User: The target is a DUF2750 domain-containing protein from Bacillota: MNKKEFEAVLKVSAEIRYEYFIKKIVDYEEIWGLYDNGWVTTIDENKRVLIPLWPKKEFAEYCARNEWKETIAKSIDLYEFIEEWIPEMKKDKQSTSIFWNNKDSVYRTADNLINDIMLELENY

The starting nanobody, numbered sequentially rather than by an antibody scheme, is: EVQLVESGGGLVQPGRSLTLSCAASGFPISIRRTGWYRQAPGKQRELVAAIFFRRIDYADSVKGRFTISRDNAKNSIYLQMNSLRPEDTALYYCAAFDVKLNLDYWGQGTQVTVSS

Model: All structures and outcomes here come from computational predictions assessed at the binding interface, not from measurements.

User: The first candidate changes the binder's Phe53 to Ile. This CDR2 ring rests against the target's Met118, Leu121 and Glu122. What happens?

Model: It ranks far lower than the starting design, which remains the running best. No reliable binding pose emerges. Isoleucine is also hydrophobic, but probably cannot cover this helical surface as a broad ring does.

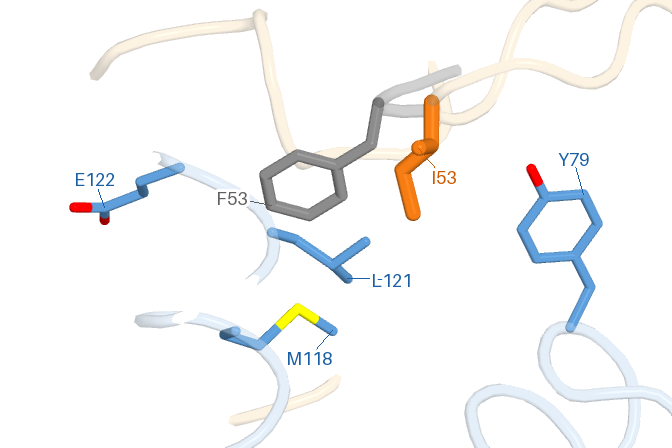
Phe53 to Ile, with the old side chain gray, the new one orange, and target residues Tyr79, Met118, Leu121 and Glu122 blue. In every panel, a dashed line is a polar contact in that particular model; the text goes by what most predictions agree on, which may be fewer bonds.

User: What about Ile31 to Lys with Lys100 to Leu? In CDR1, Ile31 touches target Glu122. In CDR3, Lys100 lies against target Ile114 and Met118 and hydrogen-bonds to Asn115 and, through its backbone, Lys90.

Model: The pair is predicted to be neutral and is not kept. Lys31 gains a salt bridge to Glu122, but Leu100 retains only the Ile114 contact, and binder Val99 loses Met118. The gain and losses may cancel.

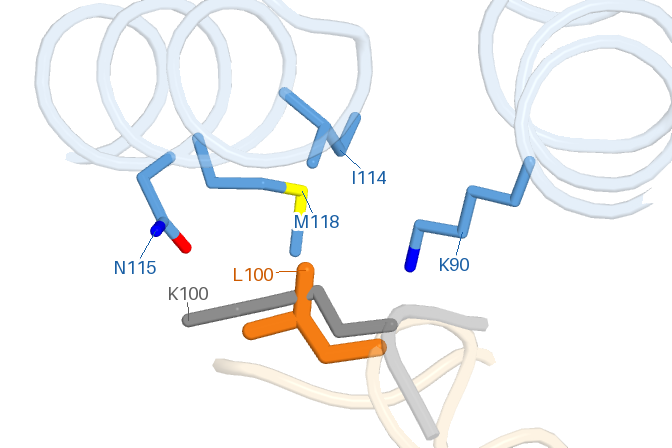
Lys100 to Leu beside target Lys90, Ile114, Asn115 and Met118.

User: Next is Phe52 to Met with Arg55 to Tyr, both in CDR2. Phe52 contacts target Tyr79, Ile82, Glu83 and Met118, while Arg55 leans on Tyr79 and forms salt bridges with target Glu29 and Asp77.

Model: This candidate ranks much lower. It cannot be placed on the target with confidence, so its contacts are unknown. Losing the ring's packing, the arginine's charge or both could be responsible.

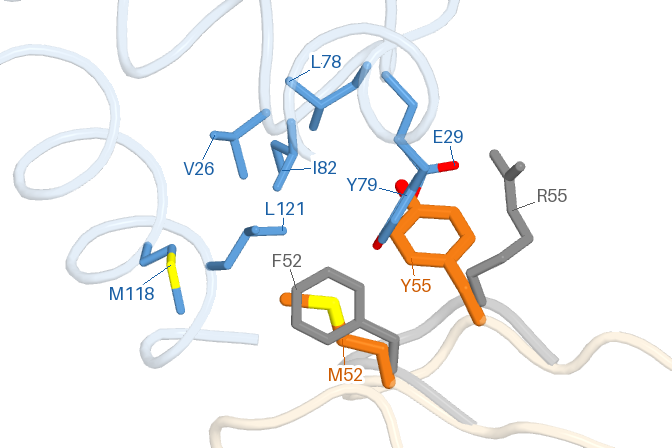
Phe52 to Met and Arg55 to Tyr, overlaid on the earlier pose near target Glu29, Tyr79, Ile82 and Met118.

User: And Asn102 to Glu? This CDR3 asparagine has no consistent contact with the target.

Model: The mutation is predicted to be beneficial and joins the running best. Glu102 just grazes target Pro87 and Lys90. Attraction to the positive lysine may help, though such faint contacts make that explanation tentative.

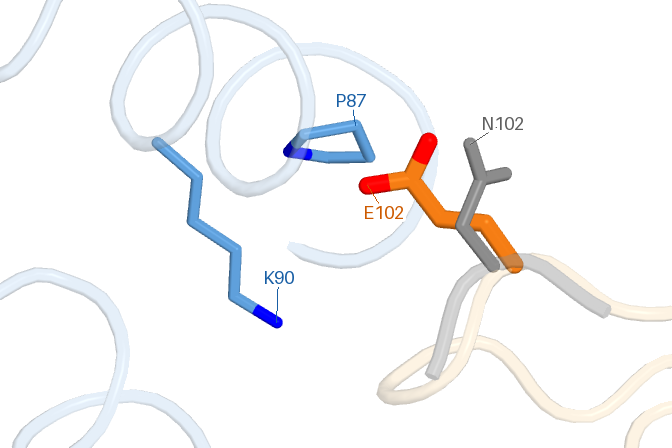
Asn102 to Glu near target Pro87 and Lys90.

User: How does Phe53 to Glu fare alongside Arg55 to Phe? The old ring covers target Met118, Leu121 and Glu122, and the arginine meets Glu29, Asp77 and Tyr79.

Model: It ranks far below the running best, and no dependable pose is found. A negative charge is probably unwelcome on a largely hydrophobic patch beside Glu122, and phenylalanine cannot replace the arginine's salt bridges. The two effects cannot be separated here.

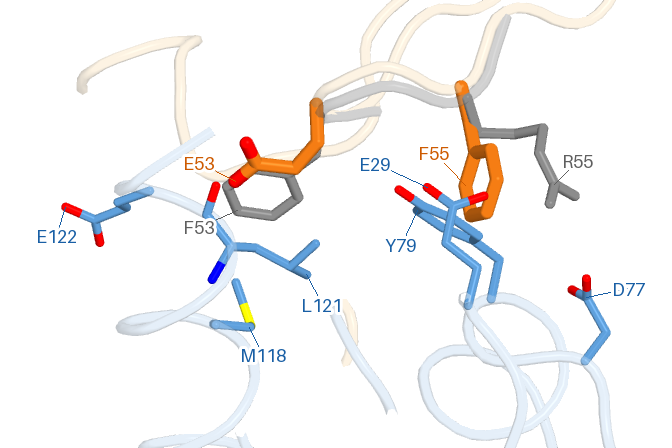
Phe53 to Glu and Arg55 to Phe, overlaid on the earlier pose with target Glu29, Asp77, Tyr79, Met118, Leu121 and Glu122.

User: What about Ile31 to Lys with Arg33 to Lys, both in CDR1? Ile31 touches target Glu122, and Arg33 forms a salt bridge with target Glu83.

Model: Predicted binding is stronger, and both mutations are carried forward. Lys31 forms a salt bridge with Glu122, while Lys33 preserves the bridge to Glu83 and also packs against it. Better pairing with these acidic helix residues is a plausible reason, but neither mutation can be credited alone.

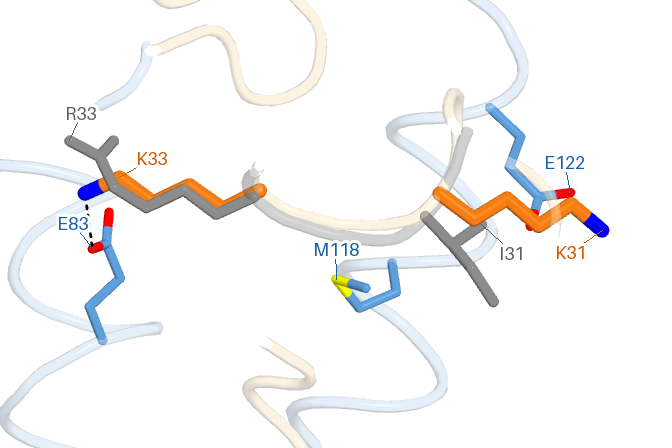
Ile31 to Lys and Arg33 to Lys with target Glu83, Met118 and Glu122.

User: Next come Arg32 to Leu in CDR1 and Leu103 to Glu in CDR3. Neither old residue steadily touches the target.

Model: This candidate ranks higher and becomes the running best. The new residues make no steady target contact either, so the contacts do not explain the gain.

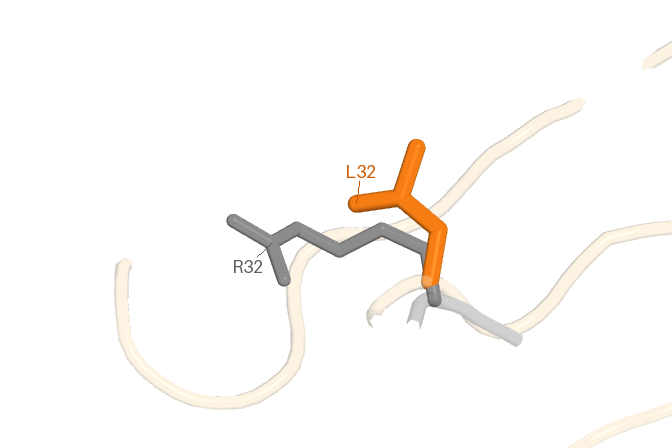
Arg32 to Leu, with no target residue near enough to draw.

User: What does Arg55 to Leu do by itself? The arginine pairs with target Glu29 and Asp77 and rests on Tyr79.

Model: The modelled interaction gets much weaker. Leucine touches Glu29 and Tyr79 but forms no salt bridges. Binder Phe52 also loses Glu83, and binder Arg54 loses a backbone hydrogen bond to Tyr79. Packing apparently cannot substitute for positive charge between these acids.

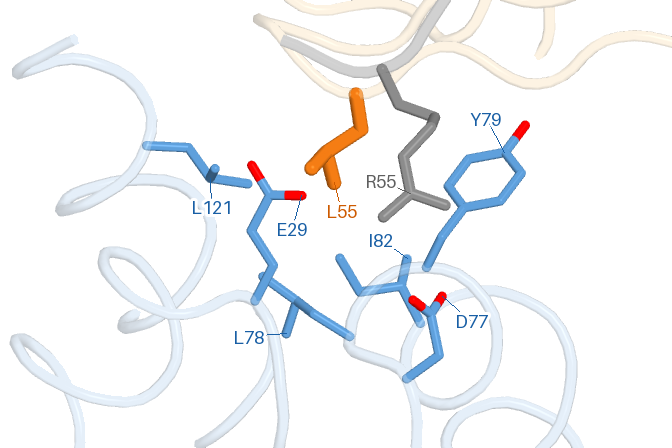
Arg55 to Leu amid target residues including Glu29, Asp77 and Tyr79.

User: Consider Lys33 to Arg with Arg54 to Leu. Lys33 pairs with target Glu83. Arg54, in CDR2, forms a salt bridge with target Glu29, packs against it and Tyr124, and hydrogen-bonds to Val26's backbone, besides its bond to Tyr79.

Model: Together they are predicted to be strongly deleterious, leaving no trustworthy pose. Earlier designs accommodate Arg33, so the loss of Arg54's polar network is the likelier cause, although this pair does not isolate it.

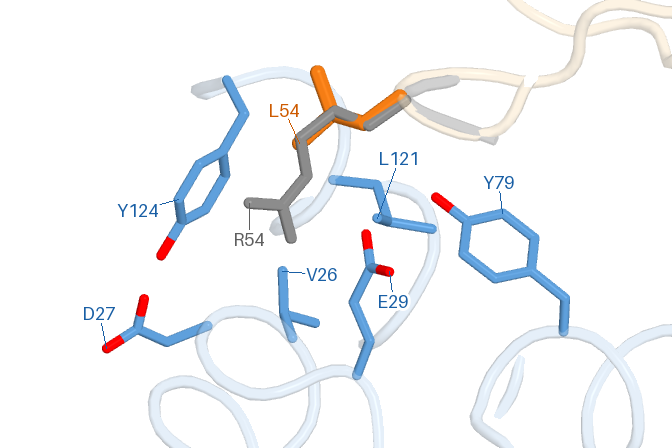
Arg54 to Leu, overlaid on the earlier pose near target Val26, Asp27, Glu29, Tyr79 and Tyr124.

User: And Arg54 to Phe alone, replacing that same partner of target Val26, Glu29, Tyr79 and Tyr124?

Model: It ranks far lower, and the binder's placement is again uncertain. A ring offers bulk but neither charge nor side-chain hydrogen bonds, which suggests that this site depends on arginine's polar end.

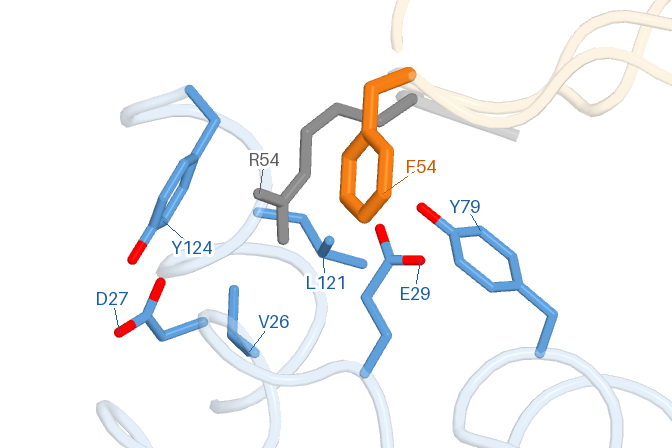
Arg54 to Phe, overlaid on the earlier pose near target Val26, Asp27, Glu29, Tyr79 and Tyr124.

User: What about Lys33 to Arg with Lys100 to Val? Lys33 engages target Glu83, and Lys100 reaches target Lys90, Ile114, Asn115 and Met118.

Model: Predicted binding is weaker. Arg33 keeps the Glu83 contacts, but Val100 holds only the backbone bond to Lys90. Elsewhere in the binder, Phe52 trades Glu83 for Met118, and Arg54 loses its bond to Tyr79. Valine seems too short to reach the helix bearing Ile114, though Arg33 may contribute to the decline.

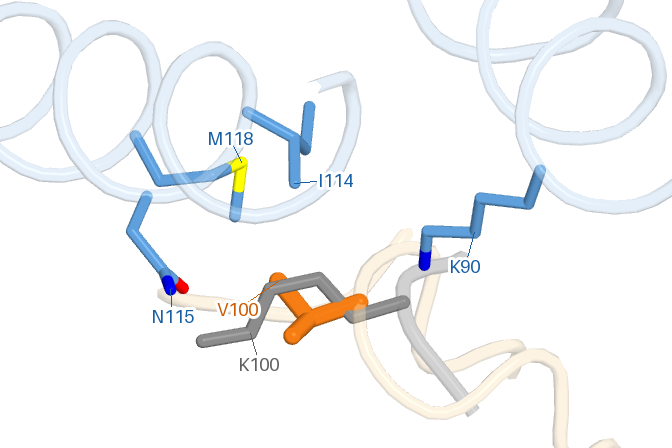
Lys100 to Val beside target Lys90, Ile114, Asn115 and Met118.

User: How about Phe52 to Arg? In the running best, this ring sits against target Tyr79, Ile82 and Glu83.

Model: The modelled interaction becomes far weaker. Arg52 still touches Tyr79 and Glu83 and adds a salt bridge to the latter, but gives up Ile82. Binder Phe53 loses Glu122, Arg54 its bond to Tyr79, and Glu102 its contact with Pro87. The new charge pair apparently cannot repay the disturbed packing.

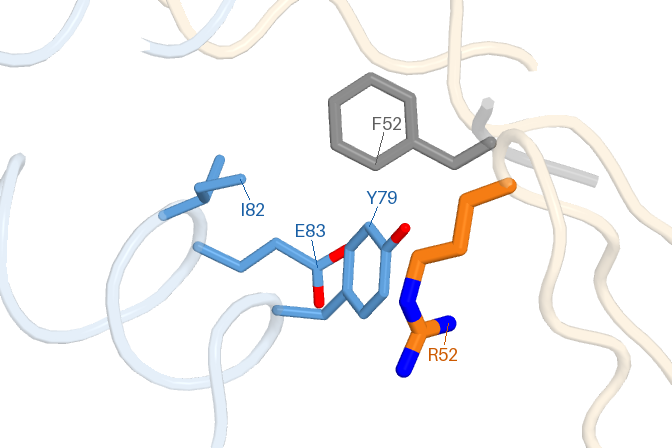
Phe52 to Arg with target Tyr79, Ile82 and Glu83.

User: Next is Lys33 to Glu, where the lysine packs against target Glu83 and forms a salt bridge with it.

Model: This is predicted to be highly deleterious. Glu33 puts a negative charge beside Glu83, and the pose shifts, costing binder Phe52 its Glu83 contact and Arg55 its bridge to Glu29. Local repulsion probably unsettles the wider interface.

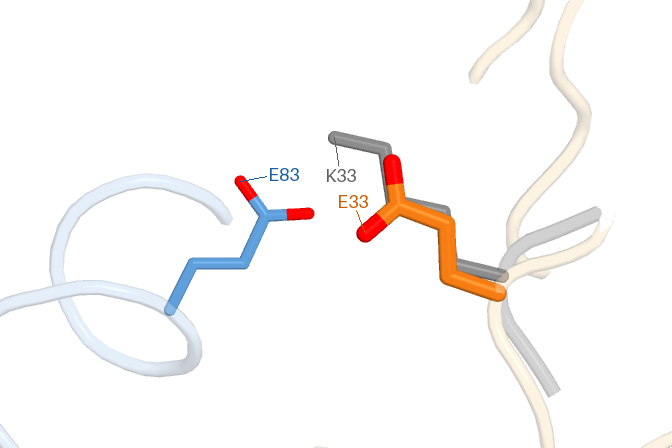
Lys33 to Glu beside target Glu83.

User: What of Phe52 to Ile with Lys100 to Arg? Phe52 touches target Tyr79, Ile82 and Glu83, and Lys100 contacts target Lys90, Ile114, Asn115 and Met118.

Model: The candidate ranks much lower. Ile52 reaches only Tyr79, Arg100 keeps just Met118 and the backbone bond to Lys90, and binder Phe53 loses Glu122. Hydrophobicity and charge are conserved, so shape likely matters at one or both positions.

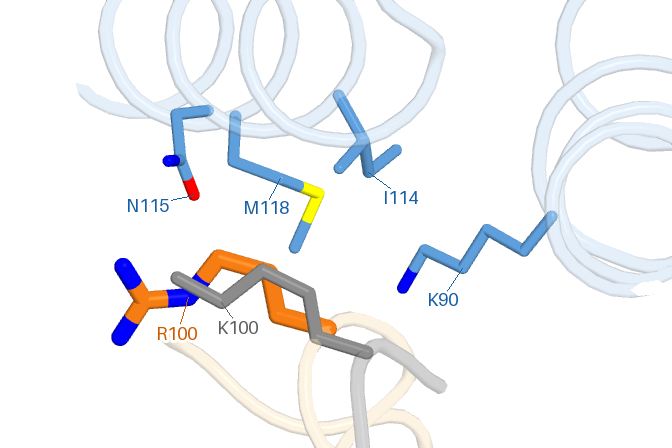
Lys100 to Arg beside target Lys90, Ile114, Asn115 and Met118.

User: And Arg55 to Ile, at the position contacting target Glu29, Asp77 and Tyr79?

Model: Predicted binding is far weaker. Isoleucine retains only Tyr79, while binder Phe52 loses Glu83 and Arg54 its bond to Tyr79. As with leucine, the missing salt bridges are the probable cause.

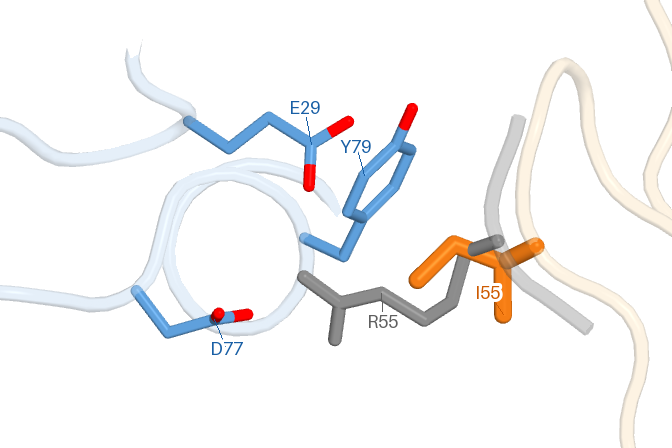
Arg55 to Ile with target Glu29, Asp77 and Tyr79.

User: What happens with Arg55 to Tyr plus Lys100 to Leu? The arginine meets target Glu29, Asp77 and Tyr79, and the lysine meets target Lys90, Ile114, Asn115 and Met118.

Model: The pair ranks far lower. Tyr55 touches only Tyr79, and Leu100 lies against Ile114 and Met118 without the hydrogen bonds. Binder Phe52 exchanges Glu83 for Met118, Arg54 loses its bond to Tyr79, and Glu102 leaves Pro87. Because Leu100 appears in an earlier neutral pair, position 55 is the stronger suspect.

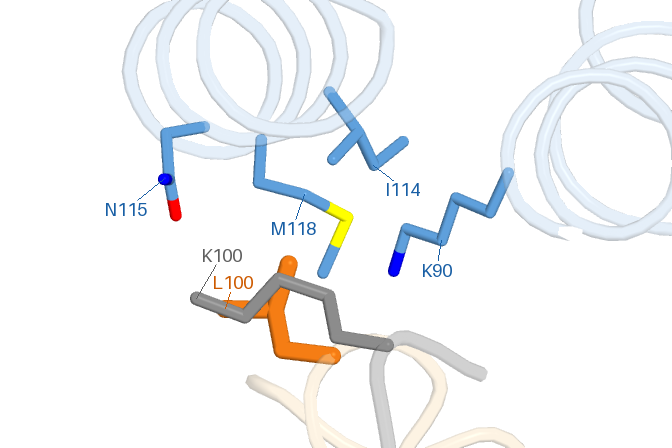
Lys100 to Leu beside target Lys90, Ile114, Asn115 and Met118.

User: Which design is best overall?

Model: It combines Ile31 to Lys, Arg32 to Leu, Arg33 to Lys, Asn102 to Glu and Leu103 to Glu: EVQLVESGGGLVQPGRSLTLSCAASGFPISKLKTGWYRQAPGKQRELVAAIFFRRIDYADSVKGRFTISRDNAKNSIYLQMNSLRPEDTALYYCAAFDVKLEEDYWGQGTQVTVSS

It ranks far higher than the start, with a confidently predicted interface, although Lys31's earlier bridge to target Glu122 is not among its steady contacts.

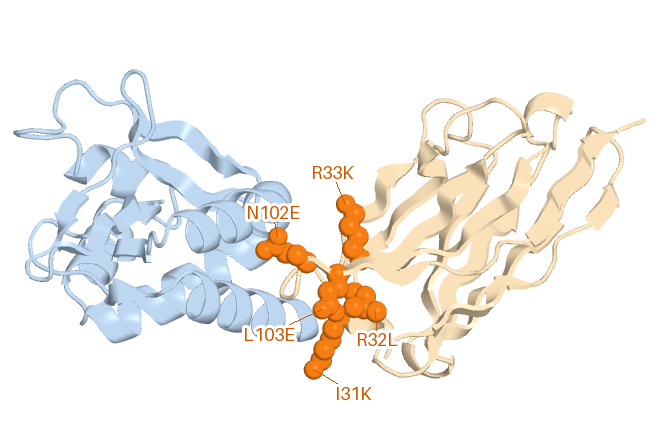
The final complex, with the target pale blue, the binder pale orange, and side chains that differ from the start as orange spheres.

User: What does this target want from a binder?

Model: The predictions favor aromatic packing flanked by positive charge. In the binder's CDR2, that means Phe52 against target Tyr79, Ile82 and Glu83, and Phe53 against Met118, Leu121 and Glu122. Beside them, Arg54 engages target Glu29 and the Val26 backbone, and Arg55 pairs with Glu29 and Asp77. Binder position 33 suits a positive side chain facing Glu83.

In CDR3, they favor hydrophobic Val99 on target Ile82 and Met118, a long, hydrogen-bonding Lys100 reaching Ile114 and Asn115, and Glu102 beside Pro87. They disfavor nonaromatic replacements for the phenylalanines, uncharged residues at 54 or 55, an acid at 33, and probably a short side chain at 100.